# A nanobody against an HPt domain-containing protein from Maridesulfovibrio

A lysine stands out on one helix of this target, an HPt domain-containing protein from Maridesulfovibrio. Flanked by isoleucines and leucines, it offers a binder both a hydrocarbon stem to lie against and a positive tip to pair with. All structures and changes in binding described here come from computer prediction, with no laboratory measurement.

Target sequence: MLGESTYIVKIDPDLIDLAPVLMESLNQELDKMMLHIDDANFEKIEELAHSSRGAALTFGFDAYARKLRQLKKTSLDKDVLETIIIFKELRLLLDNVEFI

Starting nanobody: QVQLVESGGGVVQTGDSLMLSCTVSGHTFNIYLSGWFRQTPRKQREFVAAIFSDDGYTIYGNSVKGRFTVSRDNAKNMVYLRMNSLKPEDTAVYFCAVLQVVLDSGGDFPRYDYWGQGTQVTVSS

The predicted pose of the binder on its target:
């Protein structure tokens, strides 16, 4: 039901061969952030979001980077519900990406 | 359009259990999150509990953690709140709510929330 739409990412041709490695890394970092939700370790979540945002911007994942900035704010506010919503939206972006 | 109807509210005593039900109907695809909020006359609406449609992950407000359980029956489009060990401070109008989330092509997530009209729960000493 969700995900009929596609997240369009214009990727630098020089970086396209690295896209699978980036995608694996971003997905792994999301998994790590999820582990810290139950511990209420928002400092670690913010740290991982900051690191992921740098990589996302380099590859042109601008919407993903914007969501990571939102995640940093909700983590600093300790807003558990909103943090999990954004986290799942980040997953949907990665699951529905299409490079052009 | 999504419609929500709560039921199961009433007057109970401290220590009792009560189960609220919420019937969700209409365009129910893309419902991402279902949950419960509560309102007293003097306070802002308080988050109570929520459950995600994709994996069943649950979140609880601090004041109800360990006492309340949220659940969903996808086949019946029902959302439930089981309230155990009720206290006078749990007295409120309880609202069922759902969140639809739609991914657009730009990577944004327009969100649409729908609310029921509420059901009163009163816990007496």
């Amino acid at each position: 039901m969700l995900g009929e739409s596609t997240y369009i990412v214009k990727i630098d041709p020089d970086l396209i061969d690295l896209a699978p490695v980036l995608m694996e890394s971003l997905n792994q970092e999301l998994d790590k952030m999820m582990l810290h939700i139950d511990d209420a370790n928002f400092e670690k979540i913010e740290e991982l979001a900051h690191s992921s945002r740098g990589a996302a911007l380099t590859f042109g994942f601008d919407a993903y980077a914007r969501k990571l900035r939102q995640l940093k704010k909700t983590s600093l506010d300790k807003d558990v519900l909103e943090t999990i919503i954004i986290f799942k939206e980040l997953r949907l972006l990665l699951d529905n990406v299409e490079f052009i | 359009q999504v419609q929500l109807v709560e039921s199961g509210g009433g007057v109970v005593q401290t220590g009792d259990s009560l189960m609220l039900s919420c019937t969700v109907s209409g365009h129910t695809f893309n419902i991402y999150l279902s949950g419960w909020f509560r309102q007293t006359p003097r306070k802002q609406r308080e988050f109570v509990a929520a459950i995600f449609s994709d994996d069943g992950y649950t979140i609880y407000g601090n004041s109800v953690k360990g006492r309340f359980t949220v659940s969903r029956d996808n086949a019946k489009n029902m959302v439930y709140l089981r309230m155990n060990s009720l206290k006078p401070e749990d007295t409120a109008v309880y609202f069922c709510a759902v969140l639809q989330v739609v991914l657009d092509s730009g990577g944004d997530f327009p969100r649409y929330d729908y609310w029921g009209q509420g059901t009163q729960v009163t816990v007496s000493s």

Residues are numbered sequentially along each chain, not by an antibody scheme. The lysine is target K88. In the starting model, the binder's Y32 and F52 lie against it, while D54 and D55 in CDR2 form salt bridges to it. The binder's L33, F47, F52, Y57 and I59 cover a hydrophobic strip made of target L81, I84 and I85. CDR3 extends from target E82 and E89, across L92 and L93, to the target's N-terminal segment. Each variant is made from, and compared with, the best design so far.

## 1. D113E

D113E, in CDR3, scores about level with the starting design and is not kept. Neither acid makes a lasting contact with the target, so the extra methylene has nothing obvious to reach. Elsewhere, the binder's Y57 loses its hydrogen bond to target D38 at no apparent cost.

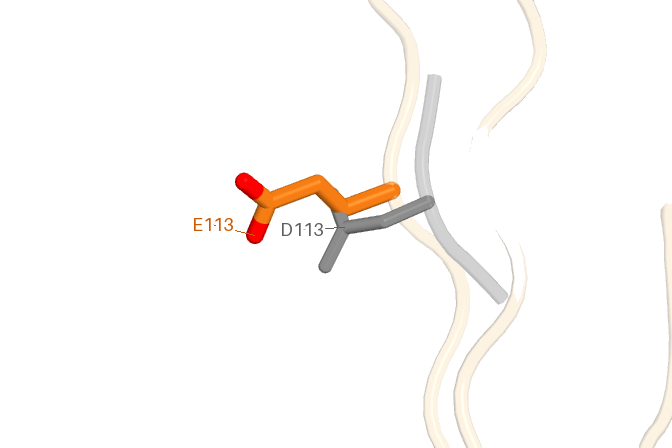
D113E, with no target residue near enough to draw; in the close-ups the old side chain is gray, the new one orange and target residues blue. Here and below, any dashes link polar atoms that lie close in one sampled model; the discussion ignores those that don't recur across predictions.

## 2. L103N+G106D

The CDR3 pair L103N+G106D comes out behind in the prediction. The binder's L103 lies against target N96 and makes a backbone hydrogen bond to target S5, whereas asparagine only grazes target G3, E4 and S5. The new D106 gains a backbone hydrogen bond to target R66, but the binder's S105–target I8 and Y57–target D38 bonds disappear. The loop seems less well anchored, though either replacement could be responsible.

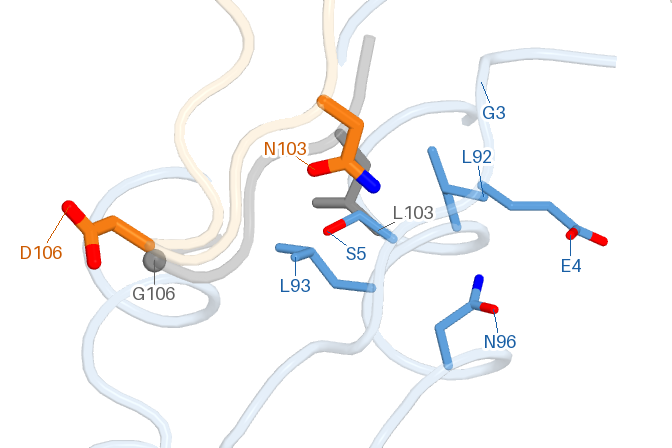
L103N+G106D beside target G3, E4, S5, L92, L93 and N96.

## 3. L99F

With L99F in CDR3, predicted binding is essentially unchanged, and leucine stays. The larger ring turns a glancing contact with target I85 into real packing. However, the binder's Y32 leaves target K88 and its Y57 loses the bond to target D38, so gains and losses may cancel.

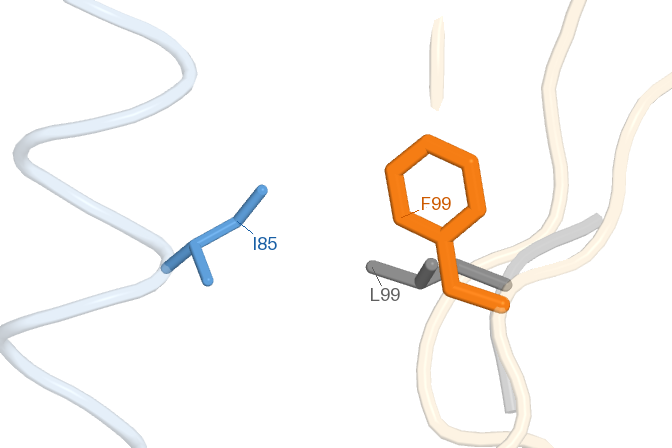
L99F next to target I85.

## 4. F52Y

F52Y, in CDR2, scores far below the starting design. The phenylalanine rests on target I84, I85 and K88, and with tyrosine the model finds no reliable arrangement of the complex. There are therefore no new contacts to interpret. Plausibly, this hydrocarbon surface offers neither room nor a partner for the added hydroxyl.

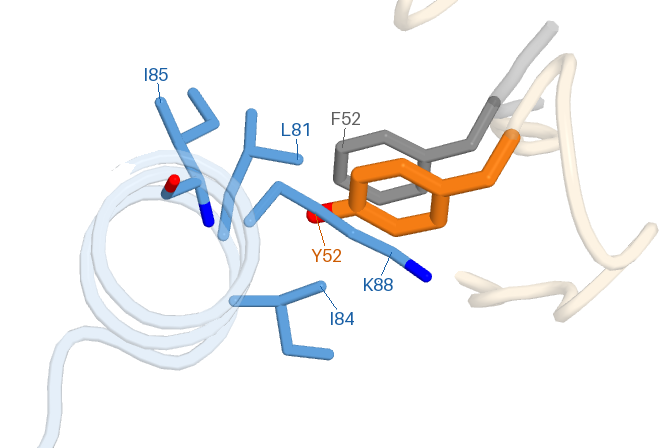
F52Y with target L81, I84, I85 and K88.

## 5. S105T+G107L

The CDR3 variant S105T+G107L is predicted to bind more weakly. The binder's S105 pairs backbone to backbone with target I8, but threonine holds no stable contact. Glycine 107 sits lightly against target Y7, A63 and L93, while leucine merely brushes target R66. Either the branched threonine or the loss of glycine's flexibility could disturb this turn.

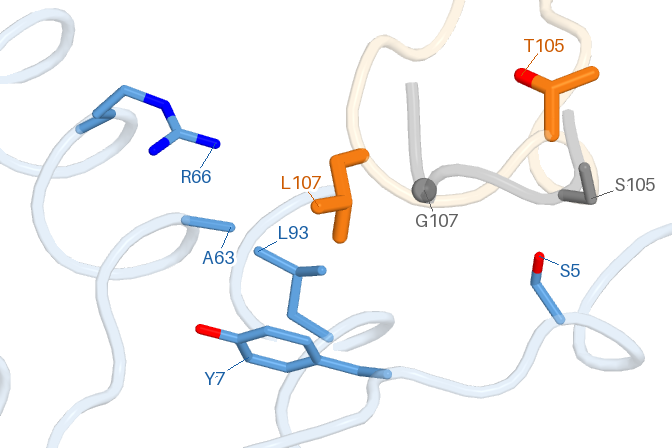
S105T+G107L near target S5, Y7, A63, R66 and L93, with the old binder superposed on the new pose.

## 6. F109I

F109I, also in CDR3, scores above the starting design and becomes the best design so far. Phenylalanine touches target K67, E89, L92 and L93, and isoleucine retains only E89 and L93. Its neighbours gain, however: the binder's L99 now packs against target I85, and its L103 against target L92. A smaller hydrophobic side chain may let the whole loop settle closer to the helix.

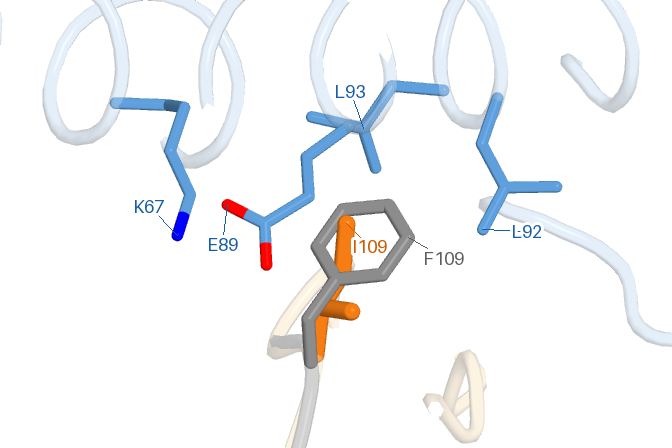
F109I among target K67, E89, L92 and L93.

## 7. F29S

The CDR1 replacement F29S makes no appreciable difference to the prediction and is not adopted. Serine gives up the ring's contact with target L2 and forms nothing lasting in its place. That contact, at the tip of the target chain, appears to contribute little.

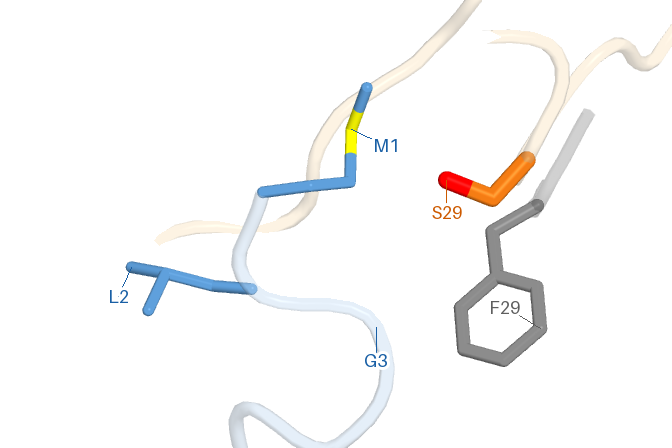
F29S near target M1, L2 and G3.

## 8. F29T

F29T scores on a par with the best design so far, which remains unchanged. Threonine loses target L2 and only skims target M1, while the binder's D54 stops packing against target K88. Like serine, it suggests that position 29 does not need a large hydrophobic group.

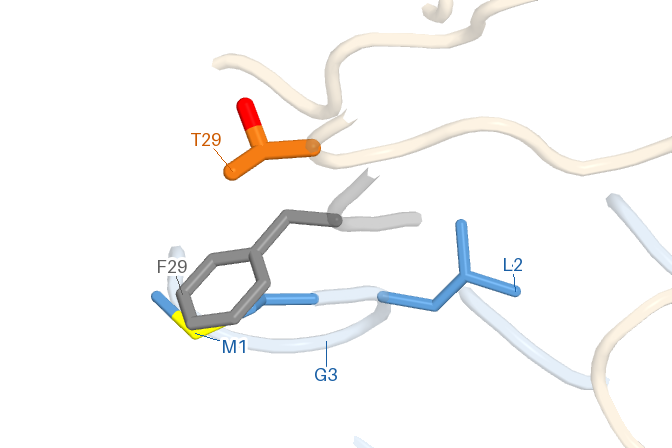
F29T alongside target M1, L2 and G3.

## 9. Y32E+V101N

Y32E+V101N, spanning CDR1 and CDR3, comes out roughly even and is set aside. Tyrosine 32 lies on target K88 and L92, whereas the glutamate lies on target I85. Asparagine 101 loses the valine's faint contacts with target E89 and L92. Because the nanobody adopts a different pose, the tie does not show that these polar residues suit the original one.

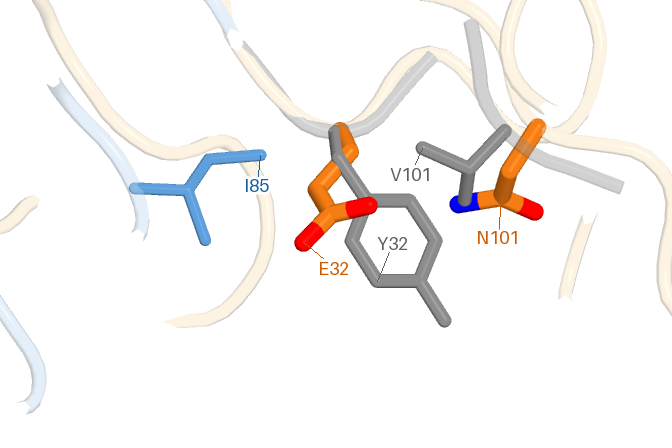
Y32E+V101N near target I85, with the old binder superposed on the new pose.

## 10. L33W+G107F

L33W+G107F falls far behind in the prediction. In CDR1, tryptophan covers target I85 just as leucine does, reaching nothing new. In CDR3, F107 packs against target I8 and makes a backbone hydrogen bond to target R66, but the binder's S105 loses its backbone pairing with I8. The binder's L103 and I109 also gain target T6 and K67, respectively. Crowding at either replaced position could outweigh these additions.

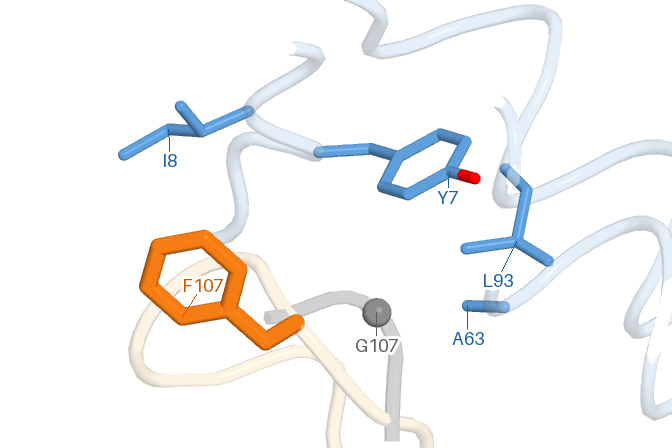
The G107F replacement with target Y7, I8, A63 and L93.

## 11. G107L

G107L on its own scores below the best design so far. Leucine makes a backbone hydrogen bond to target R66, and the binder's L103 and I109 again pick up target T6 and K67. Lost are the pairing of binder S105 with target I8 and the salt bridge from binder D108 to target R66. With the replacement isolated, the likely reading is that a bulky side chain here reshapes a turn that glycine suits.

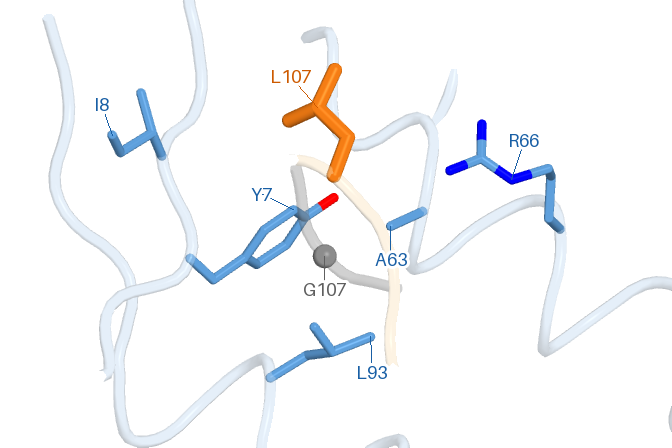
G107L among target Y7, I8, A63, R66 and L93.

## 12. F52I+I109W

F52I+I109W is predicted to bind much more weakly. Isoleucine 52 keeps target K88 but lets go of target L81, I84 and I85, and the binder's nearby D54 loses both its packing and its salt bridge with K88. Tryptophan 109 adds target L92 to E89 and L93, while the binder's L103 comes off target N96. CDR2 may be underfilled and CDR3 overfilled, but their shares of the loss cannot be separated.

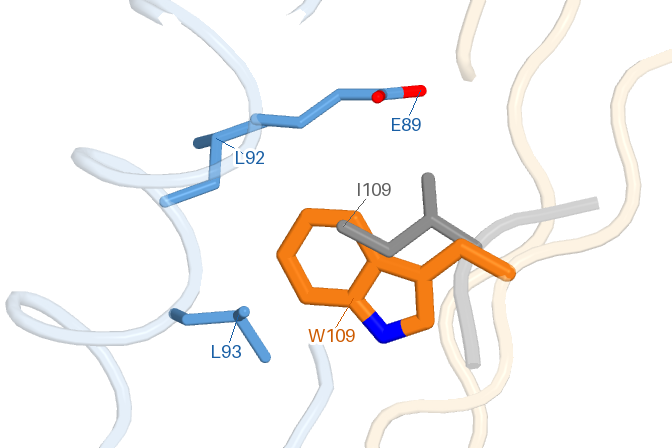
The I109W replacement against target E89, L92 and L93.

## 13. G107R+R111S

The CDR3 pair G107R+R111S scores far below the best design so far. The binder's R111 forms salt bridges with target E82 and E89, despite lying near the positive target K67, and serine makes no lasting contact. R107 repeats the pattern of other large residues there, gaining a backbone bond to target R66 as binder S105 parts from target I8. Lost charge pairing and a disturbed turn may both contribute.

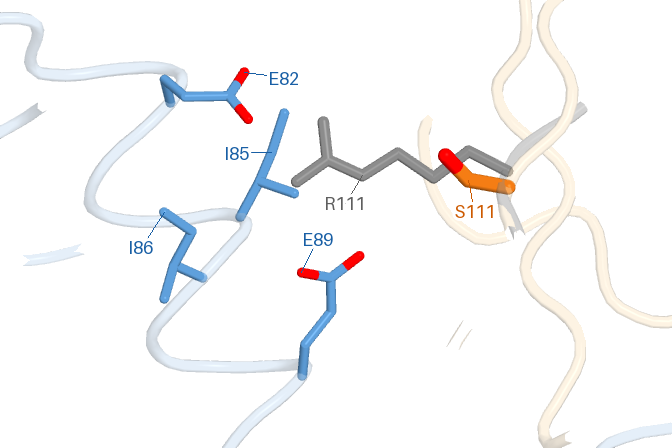
The R111S replacement facing target E82, I85, I86 and E89.

## 14. I31L+D113E

I31L+D113E comes out ahead in the prediction, and both replacements are carried forward. In CDR1, isoleucine 31 has no stable contact, but leucine lies against target K88, which the binder's Y32 vacates. The binder's L103 also gains target T6. Position 113 still has no steady partner, and D113E alone was neutral in the starting design. Leucine on the lysine's stem is thus the likelier cause, although I31L is not tested alone.

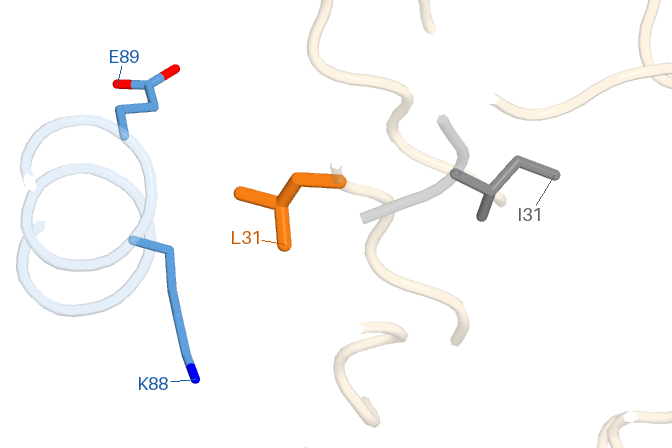
The I31L replacement beside target K88 and E89, with the old binder superposed on the new pose.

## 15. L33F+L103F

For L33F+L103F, predicted binding is much weaker. F33 covers the same target I85 as leucine. F103 keeps the packing on target S5, T6, L92 and N96 and adds Y7 and L93, but loses the backbone hydrogen bond to S5. The binder's S105 gains packing on target I8, while its L31 leaves target K88. The contacts do not clearly explain so large a drop, though one or both rings may be too bulky.

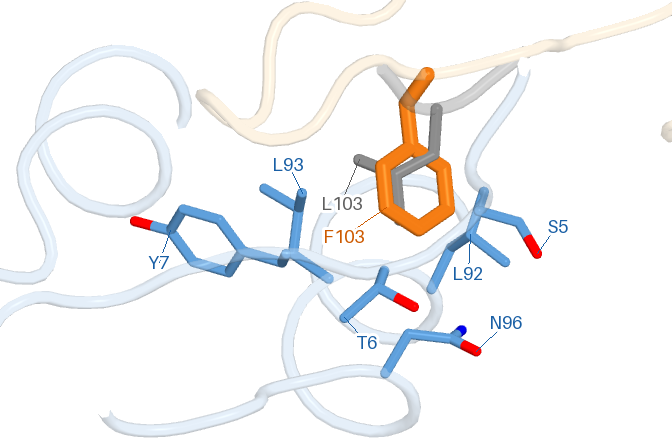
The L103F replacement among target S5, T6, Y7, L92, L93 and N96.

## 16. V101I+P110I

V101I+P110I, in CDR3, scores above the best design so far and takes its place. Isoleucine 101 lies against target E89 as valine does, and position 110 has no steady target contact before or after. The visible gain is that the binder's I109 now reaches target K67. Removing proline's backbone constraint or filling more space at 101 could help, but the contacts do not settle which.

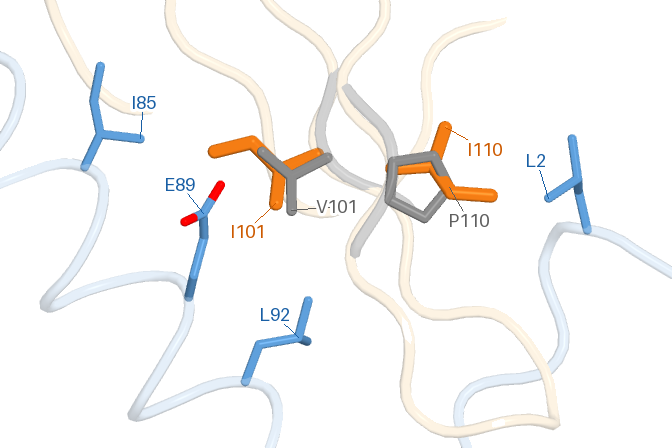
V101I+P110I with target L2, I85, E89 and L92.

## 17. I109Y

I109Y comes out far behind in the prediction. Tyrosine keeps isoleucine's contacts with target K67, E89 and L93, adds target L92, and hydrogen bonds to the backbone of E89 and L93. Yet the binder's L103 loses target N96, as it does with tryptophan at 109. Together with F109I, this suggests that an aromatic ring here makes its own contacts at the expense of the loop's overall fit.

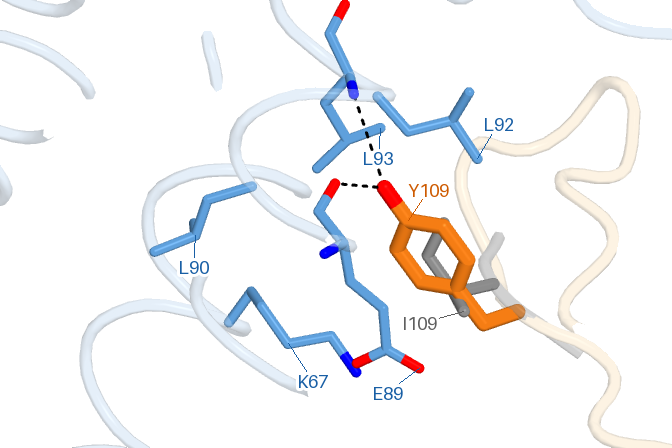
I109Y against target K67, E89, L90, L92 and L93.

## 18. F52P

F52P is predicted to bind more weakly than the best design so far. Proline does not maintain the ring's contacts with target I84, I85 and K88, and the binder's L31 packing and D55 salt bridge with K88 go too. The binder's Y32 moves onto K88 and bonds to the backbone of I84, and its Y57 reaches target I37, evidently without making up the loss. Phenylalanine appears to match this patch in both size and nonpolar character.

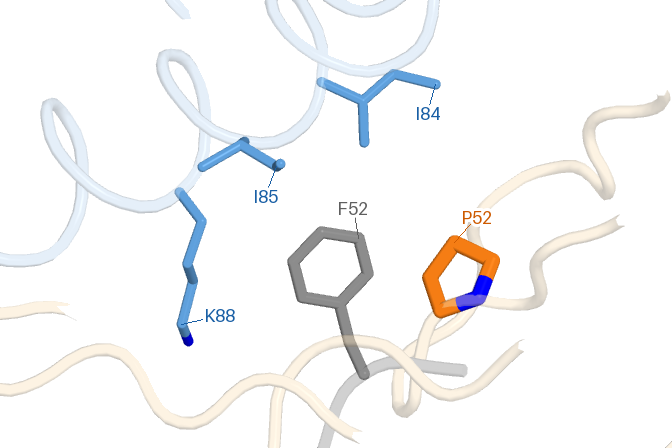
F52P beside target I84, I85 and K88.

## 19. L103E+R111Q

L103E+R111Q scores far below the best design so far. Glutamate 103 retains none of leucine's packing on target S5, T6, L92 and N96. Glutamine 111 offers a hydrogen bond to target E82 in place of arginine's salt bridges to E82 and E89, and the nanobody shifts to another pose. Losing hydrophobic and charged anchors together probably unseats CDR3, though neither effect is isolated.

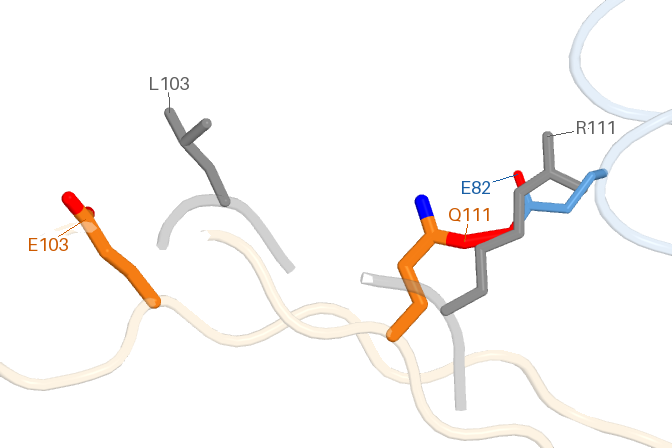
L103E+R111Q near target E82, with the old binder superposed on the new pose.

## The resulting design

The best design overall carries I31L+V101I+F109I+P110I+D113E. It scores far above the starting nanobody, and its interface is predicted with confidence.

Final sequence: QVQLVESGGGVVQTGDSLMLSCTVSGHTFNLYLSGWFRQTPRKQREFVAAIFSDDGYTIYGNSVKGRFTVSRDNAKNMVYLRMNSLKPEDTAVYFCAVLQIVLDSGGDIIRYEYWGQGTQVTVSS

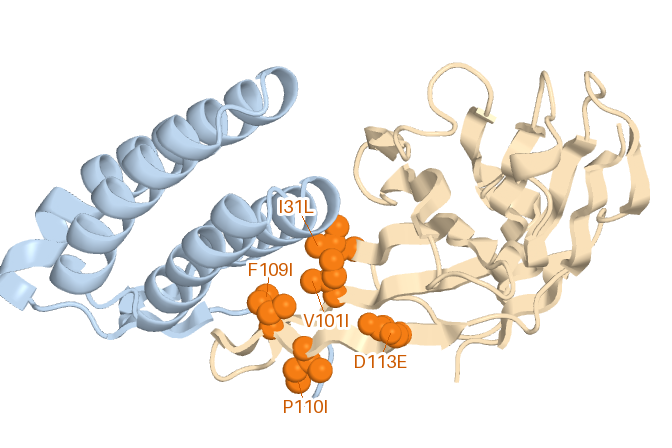
The whole final complex, with the target pale blue, the binder pale orange and side chains that differ from the start as orange spheres.

## What the predictions favor against this target

The modelled interface centres on the target helix running from L81 to N96. Its hydrophobic strip is covered by the binder's L33, F47, F52, Y57, I59 and L99. The predictions favor phenylalanine at 52 over tyrosine or proline, and the variant carrying isoleucine there also loses. Target K88 appears best served by hydrocarbon along its stem, from binder L31 and F52, and by acids at its tip, from binder D54 and D55.

In CDR3, the predictions favor medium-sized aliphatic side chains: isoleucine at 109 against target E89 and L93, and leucine at 103 between target L92, N96 and the N-terminal segment. They also favor keeping glycine at 107 and arginine at 111, opposite target E82 and E89. The evidence for 103 and 111 comes only from paired replacements, as does that for the isoleucines at 101 and 110. Binder positions 29 and 113 seem tolerant.

The changes to avoid are aromatic rings at binder position 109, bulky side chains at 107 and, less certainly, rings at 33 or 103, polar residues at 103 and loss of the charge at 111. Several variants that add contacts are predicted to bind more weakly, so a side chain is best judged by how well it fits alongside its neighbours.